The target is an XRE-family helix-turn-helix DNA-binding transcriptional regulator from Romboutsia, possibly just one domain of it.

Target sequence: MTKELRKLRTDFDYTQSDLAELLGLKQTSSYSRKENGKVAFSIEEVKKLKQIFKLSTEDVVKIFLN

Starting nanobody, numbered sequentially along the chain: QVQLVESGGGVVQAGGSLRLSCAASGSDFTVLKMAWYRQAPGNVRRLVAAIGRIRGRTNYEDSVRGRFTISRDNAENTVSLQMNSLKPEDTAIYYCNVRVYRRGSLEADDSWGQGTQVTVSS

Predicted structure:
């Protein structure tokens, strides 16, 4: 999860701050902990990430359920 | 499948200008970073300039900074390279490079244009 999500974020030219804002997180560190695997993403946050990165259902499974 | 169409190359005298253009077409992809590379005879292909998708951050090889300007049009999926104050050492084949993301793939792929010759005569 961590490597895949970081690669997606950088490939799409988003900062962690950008994603924190898009997910409705008040602090960039809240996003950073989730990206680093310290804190889980909520189901709603995963749905938002699917839209942001234009992921297929298969991509979501590979990244978040593996 | 993504298709890249490059234009704008040619022969120009030192001190002159050229503008390269590259349009990405196709379906079922998102265009990420766009870039120009060049390859002089006997050398490896090297980055000239790159531009990011969201923030539009640019990166230039030191030898072209201040002379070349990369820009992109996300509505047309087009990247351009304005080349001013051209020098004979800028002579090379210039390649459009586009990183694309396709649905159902976790890896972005690089696509390359066919290359366009730029020749700067002294």

Every structure and binding outcome here is a computed prediction, and nothing has been measured.

The first candidate makes two substitutions in the nanobody, Leu32Phe in CDR1 and Ser105Gly in CDR3. Neither old residue has contacts to speak of, since the starting design cannot be placed reliably on the target. By the model, the candidate is less likely to bind. It also lacks a dependable pose, so there is no structural explanation, and the starting design remains the incumbent.

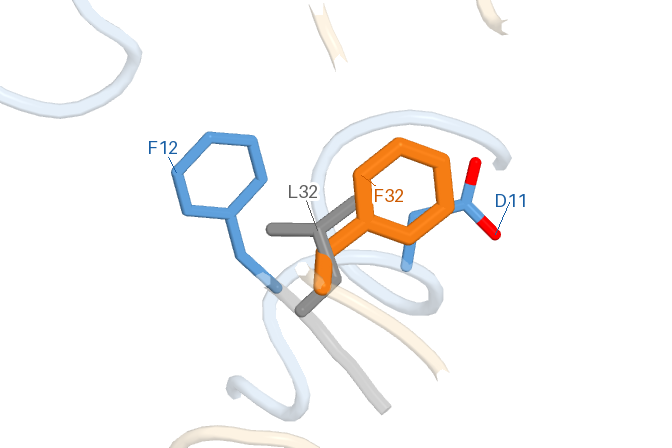
Leu32Phe near the target's Asp11 and Phe12, with the old side chain gray, the new one orange and target residues blue. Only one of the repeated predictions is pictured each time, with dashes for its possible hydrogen bonds; some don't hold up in repeat predictions, and the text doesn't count them.

Next come Arg53Tyr in CDR2 and Ser105Asn in CDR3, again replacing residues with no established partners. This pair makes binding more likely in the model, and both substitutions carry forward. A defined pose appears: Tyr53 rests against the target's Phe12 and hydrogen bonds through its backbone to Asp13, while Asn105 only grazes the target's Asp59. Contact between the aromatic rings is a plausible anchor, though the two changes are not tested separately.

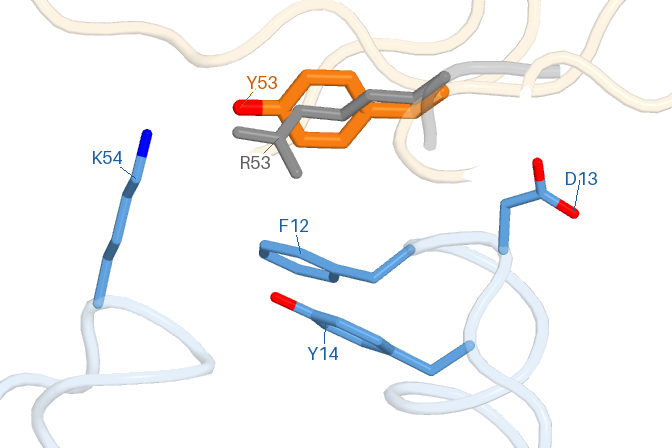
Arg53Tyr with the target's Phe12, Asp13, Tyr14 and Lys54.

Ile54Tyr in CDR2 is paired with Tyr101Leu in CDR3. Ile54 shares a backbone hydrogen bond with the target's Phe12 and lies against Phe12, Asp13 and Tyr14. Tyr101 touches the target's Phe12 and Lys54 and hydrogen bonds to Asp59. Predicted affinity rises, giving a new incumbent. Tyr54 keeps the backbone bond and reaches across the target's Asp13 and Tyr14 to Asp18, while Leu101 touches only Phe12. The nanobody's Thr30 gains contact with Phe12 and Lys54, and its Tyr53 with Lys54, although its Arg55 lets go of Asp13 and Asp18. Better packing may outweigh the lost polar bonds.

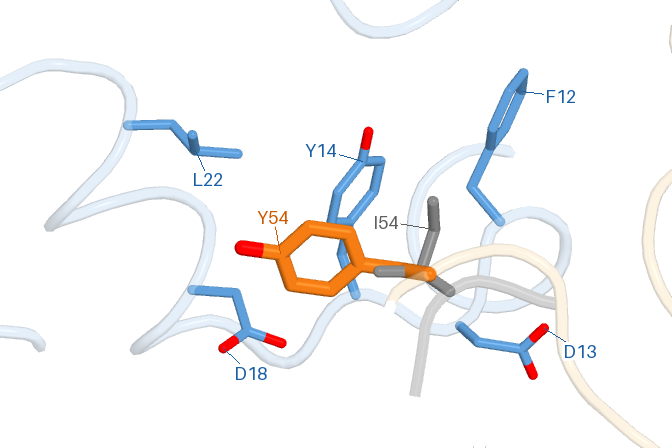
Ile54Tyr with the target's Phe12, Asp13, Tyr14, Asp18 and Leu22.

The following candidate combines Leu32Ile, Arg57Ser, Arg103Ala and Asp110Glu. Leu32 sits against the target's Asp11 and Phe12. Arg57, in CDR2, bonds to the backbone of the target's Asp13 and forms a salt bridge with Asp18. In CDR3, Arg103 touches the target's Ser56, and Asp110 has no lasting partner. The model finds this design more likely to bind, so all four stay.

Ile32 and Ala103 preserve the old packing, and Glu110 stays free. The main change is in CDR2, where Ser57 bonds to the target's Asp13 through both backbone and side chain, the backbones of Arg55 and Gly56 join in, and Arg55 takes over the bridge to Asp18. This cradle around the aspartate may more than repay the loss of Tyr53's contacts with Asp13 and Lys54 and of a salt bridge from the nanobody's Arg99 to Asp11.

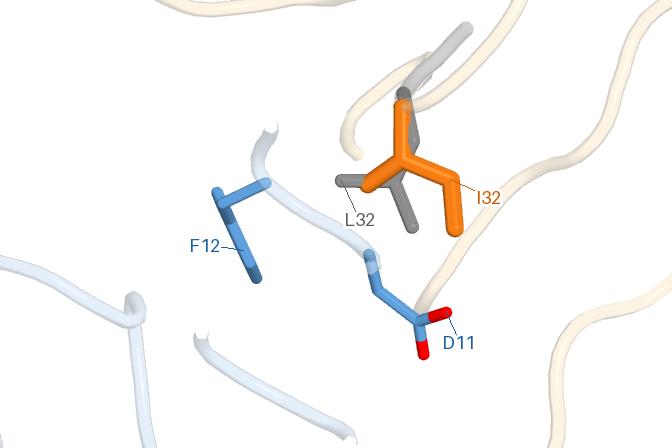
Leu32Ile with the target's Asp11 and Phe12.

Thr30Lys in CDR1 arrives with Tyr54Phe, Gly56Leu and Ser57Thr. In the incumbent, Thr30 touches the target's Phe12 and Lys54, Tyr54 bonds to Phe12 and covers Asp13, Tyr14 and Asp18, and Gly56 and Ser57 hold Asp13. Predicted affinity falls sharply, and the set is dropped. All those contacts survive, but Lys30 puts a positive charge beside the target's Lys54. Repulsion is one suspect, though any of the four could contribute.

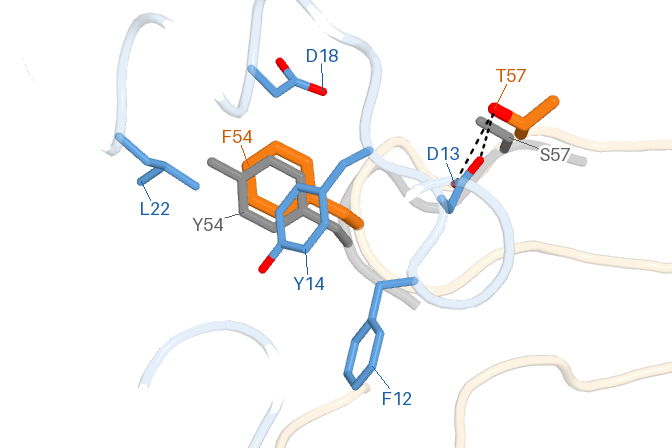
Tyr54Phe and Ser57Thr with the target's Phe12, Asp13, Tyr14, Asp18 and Leu22.

Two arginines are tried together, Ser57Arg and Leu106Arg. Ser57 holds the target's Asp13, while Leu106 in CDR3 leans on Asp59 and Ile63 and bonds through its backbone to Lys7. The result is much less likely to bind, by the model, and the incumbent stands. Arg57 bridges to the target's Asp18, and Arg106 bridges to Glu4 while still touching Asp59 and Ile63. However, the Lys7 bond goes, the nanobody's Thr30 leaves Phe12, and its Tyr54 and Arg55 lose Asp13. The new charge pairs seem a poor trade for a close fit.

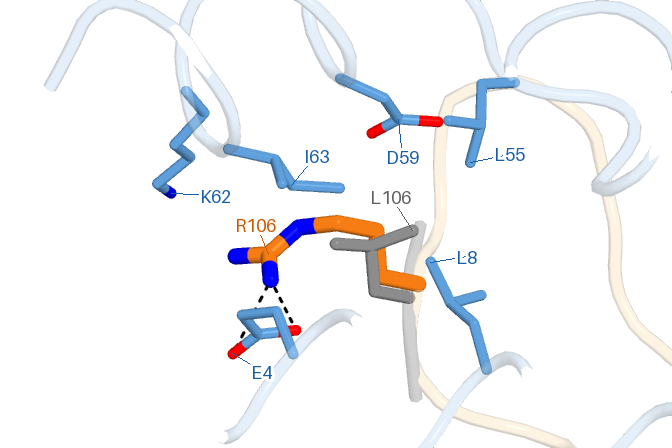
Leu106Arg with the target's Glu4, Leu8, Leu55, Asp59, Lys62 and Ile63.

Gly56Phe changes a single CDR2 residue whose only contact is a backbone hydrogen bond to the target's Asp13. Predicted affinity goes up, and this becomes the incumbent. Phe56 makes the same bond and no new contact, so the interface does not explain the gain. Replacing a flexible glycine might steady the loop, although leucine here did not rescue the earlier candidate that contained it.

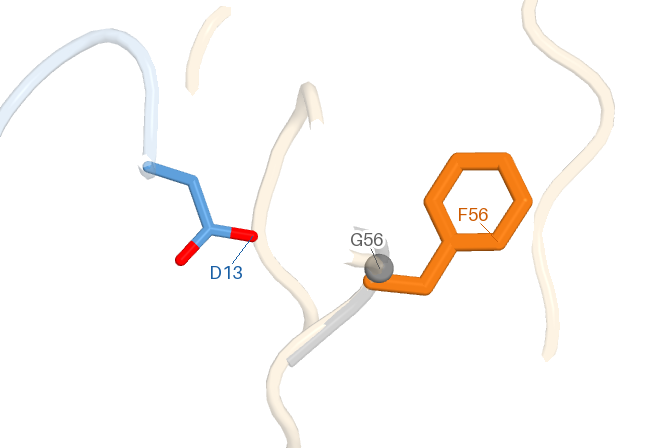
Gly56Phe with the target's Asp13.

Ile32Lys puts a charge in CDR1, where isoleucine lies against the target's Asp11 and Phe12. There is a steep fall in predicted affinity, and Ile32 stays. Lys32 keeps both contacts and even forms a salt bridge with Asp11. But the nanobody's Leu106 loses its bond to the target's Lys7, and its Arg99 ends up near that same positive residue. A charge beside the Phe12 ring may be costly, and the disturbance appears to spread to CDR3.

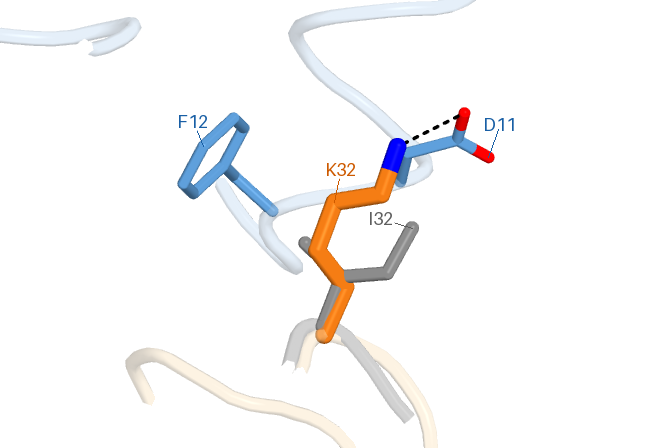
Ile32Lys with the target's Asp11 and Phe12.

Met34Trp and Tyr53Leu come next. Met34, in CDR1, makes no consistent target contact, whereas Tyr53 rests on the target's Phe12. Binding becomes far less likely in the model, and neither is kept. No reliable pose remains. Tryptophan could crowd the nanobody's loops, or the missing tyrosine ring could matter, but this candidate cannot distinguish the two.

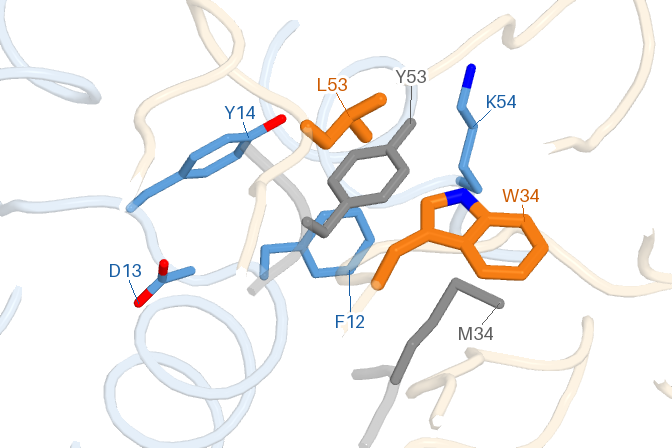
Tyr53Leu and Met34Trp with the target's Phe12, Asp13, Tyr14 and Lys54.

Tyr54Asn shrinks the residue that bonds to the backbone of the target's Phe12 and spreads over Asp13, Tyr14 and Asp18. Predicted affinity falls a long way, leaving the incumbent in place. Asn54 merely brushes Phe12 and Tyr14, and the backbone bond is gone. The nanobody's Arg55 and Phe56 also release Asp13, and the bridge to Asp18 breaks. The large side chain apparently helps seat this whole stretch of CDR2.

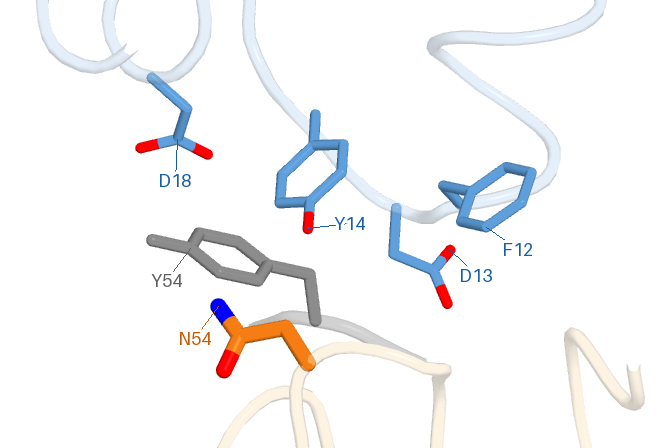
Tyr54Asn with the target's Phe12, Asp13, Tyr14 and Asp18.

With Ile32His, a polar ring replaces the isoleucine beside the target's Asp11 and Phe12. The model rates this candidate much less likely to bind, and it is set aside. His32 retains the packing and adds a hydrogen bond to Asp11's backbone, yet the nanobody's Leu106 again loses its bond to the target's Lys7. Together with the lysine result, this suggests that a compact hydrocarbon side chain serves better here than an extra polar contact.

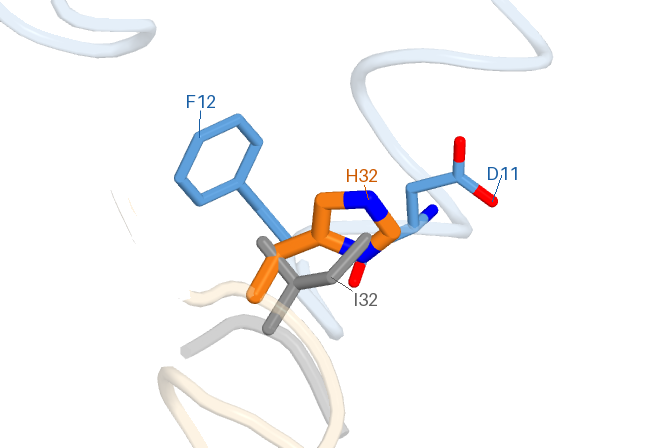
Ile32His with the target's Asp11 and Phe12.

Another candidate brings together Tyr54Ile, Arg55Asn, Ala103Gln and Ala108Asp. Tyr54 spans the target's Phe12 to Tyr14 and reaches Asp18, and Arg55 engages Asp13 and Asp18. In CDR3, Ala103 touches the target's Ser56 and Ala108 skims Lys7. Predicted affinity falls heavily, so none carries forward.

Ile54 no longer reaches the target's Asp18, and Asn55 reduces that salt bridge to a hydrogen bond. Gln103 shifts to the target's Lys54 and Leu55, while Asp108 pairs with Lys7 but sits near the like-charged Asp11. The nanobody's Tyr53 gains a bond to Lys54, as its Thr30 loses that residue and its Leu106 loses Lys7. The added polar bonds apparently fail to compensate, though no single cause is isolated.

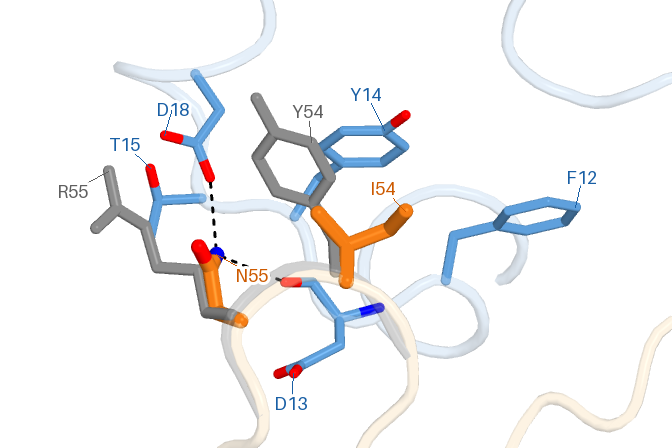
Tyr54Ile and Arg55Asn with the target's Phe12, Asp13, Tyr14, Thr15 and Asp18.

Phe56Tyr and Gly104His alter two residues that bond through their backbones, to the target's Asp13 and Asp59 respectively. This version is less likely to bind, according to the model, and the incumbent holds. Both bonds persist, and His104 adds packing and a hydrogen bond with the target's Ser56. Those contacts do not account for the decline.

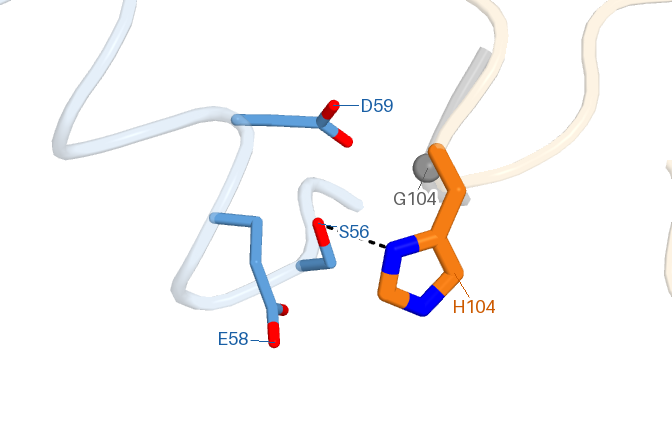
Gly104His with the target's Ser56, Glu58 and Asp59.

Tyr53Arg, Arg55Ile, Ser57Asn and Leu101Trp are then tried as a group. Tyr53 and Leu101 both touch the target's Phe12, Arg55 and Ser57 hold Asp13, and Arg55 also pairs with Asp18. The modelled likelihood of binding plunges, and all four are discarded. The nanobody no longer has a dependable pose, perhaps because its grips on Phe12 and Asp13 are disturbed at once.

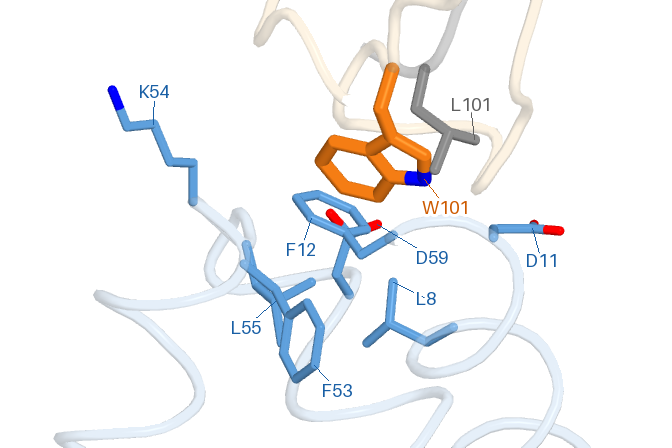
Leu101Trp with the target's Leu8, Asp11, Phe12, Phe53, Lys54, Leu55 and Asp59.

Tyr53Leu now appears alone, replacing the ring that rests on the target's Phe12. Predicted affinity falls substantially, and tyrosine is retained. Leu53 still touches Phe12, so simple contact is not enough, and the flat ring or its hydroxyl probably matters. Here a pose survives, suggesting that Met34Trp contributed to its disappearance in the earlier pair.

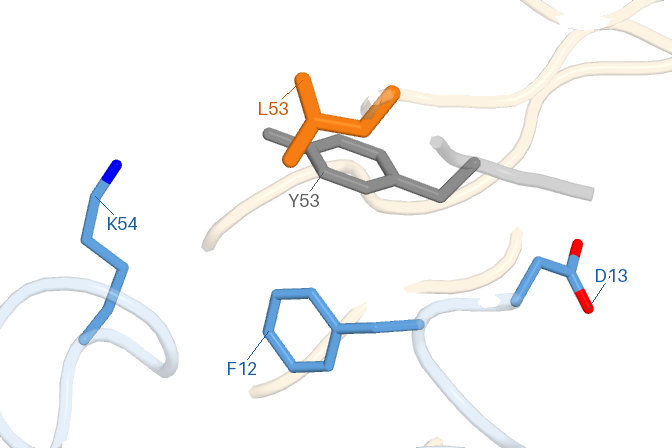
Tyr53Leu with the target's Phe12, Asp13 and Lys54.

Gly52Asn adds a side chain to a CDR2 residue that only just meets the target's Asp13. By the model, binding is far less likely, so glycine stays. The complex can no longer be placed with confidence. Glycine may leave room for Asp13 or permit a backbone shape the loop needs.

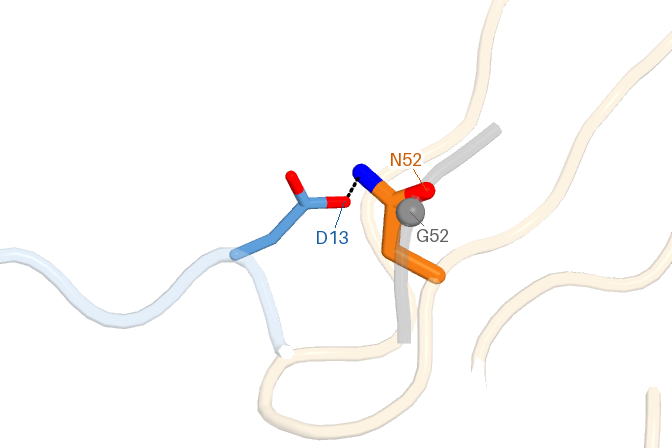
Gly52Asn with the target's Asp13.

Tyr54Trp, Arg55Asn and Phe56Tyr are combined with Asn105Asp. The three old CDR2 residues engage the target's Phe12, Asp13, Tyr14 and Asp18, while Asn105 lightly touches Asp59. Predicted affinity falls steeply, and the incumbent is unchanged. With no reliable pose to inspect, extra bulk at position 54, the lost arginine and a negative charge near the target's Asp59 are all possible causes.

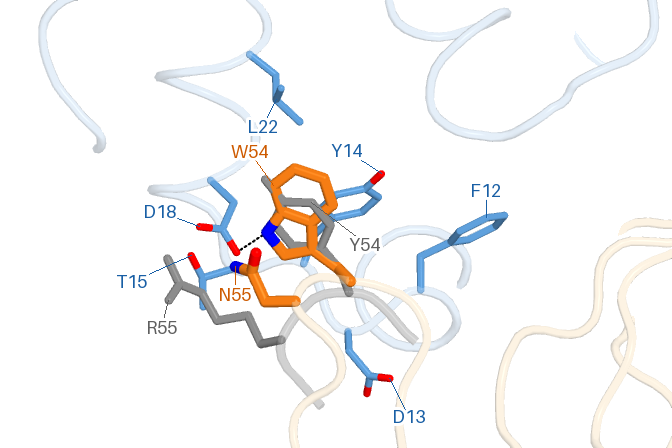
Tyr54Trp and Arg55Asn with the target's Phe12, Asp13, Tyr14, Thr15, Asp18 and Leu22.

The best design overall is the one completed by Gly56Phe, which also carries Leu32Ile, Arg53Tyr, Ile54Tyr, Arg57Ser, Tyr101Leu, Arg103Ala, Ser105Asn and Asp110Glu. It has a confidently predicted interface and, by the model, is far more likely to bind than the starting nanobody.

Final sequence: QVQLVESGGGVVQAGGSLRLSCAASGSDFTVIKMAWYRQAPGNVRRLVAAIGYYRFSTNYEDSVRGRFTISRDNAENTVSLQMNSLKPEDTAIYYCNVRVLRAGNLEADESWGQGTQVTVSS

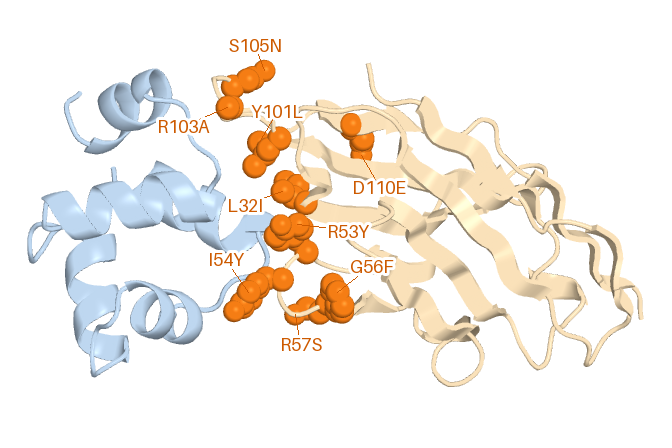
The final complex, with the target pale blue, the nanobody pale orange and side chains that differ from the start as orange spheres.

The predictions favor a binder that surrounds the target's Phe12 with uncharged side chains: Thr30, an aliphatic Ile32, an aromatic Tyr53 and Leu101. They favor a CDR2 that cradles the target's Asp13, with glycine at 52, a broad tyrosine at 54, backbone bonds from 55 to 57 and a small serine at 57. Arg55 supplies the charge for the target's Asp18, and phenylalanine outperforms glycine at 56. In CDR3, Ala103, Gly104 and a hydrophobic Leu106 meet the target's Ser56, Asp59, Ile63 and Lys7, though these preferences come only from combined substitutions.

The predictions argue against polar or charged residues at 32, leucine at 53, a small polar residue at 54 and, less certainly, like charges near the target's Lys54 or Asp11. Above all, they disfavor adding a salt bridge or hydrogen bond at the expense of the existing fit.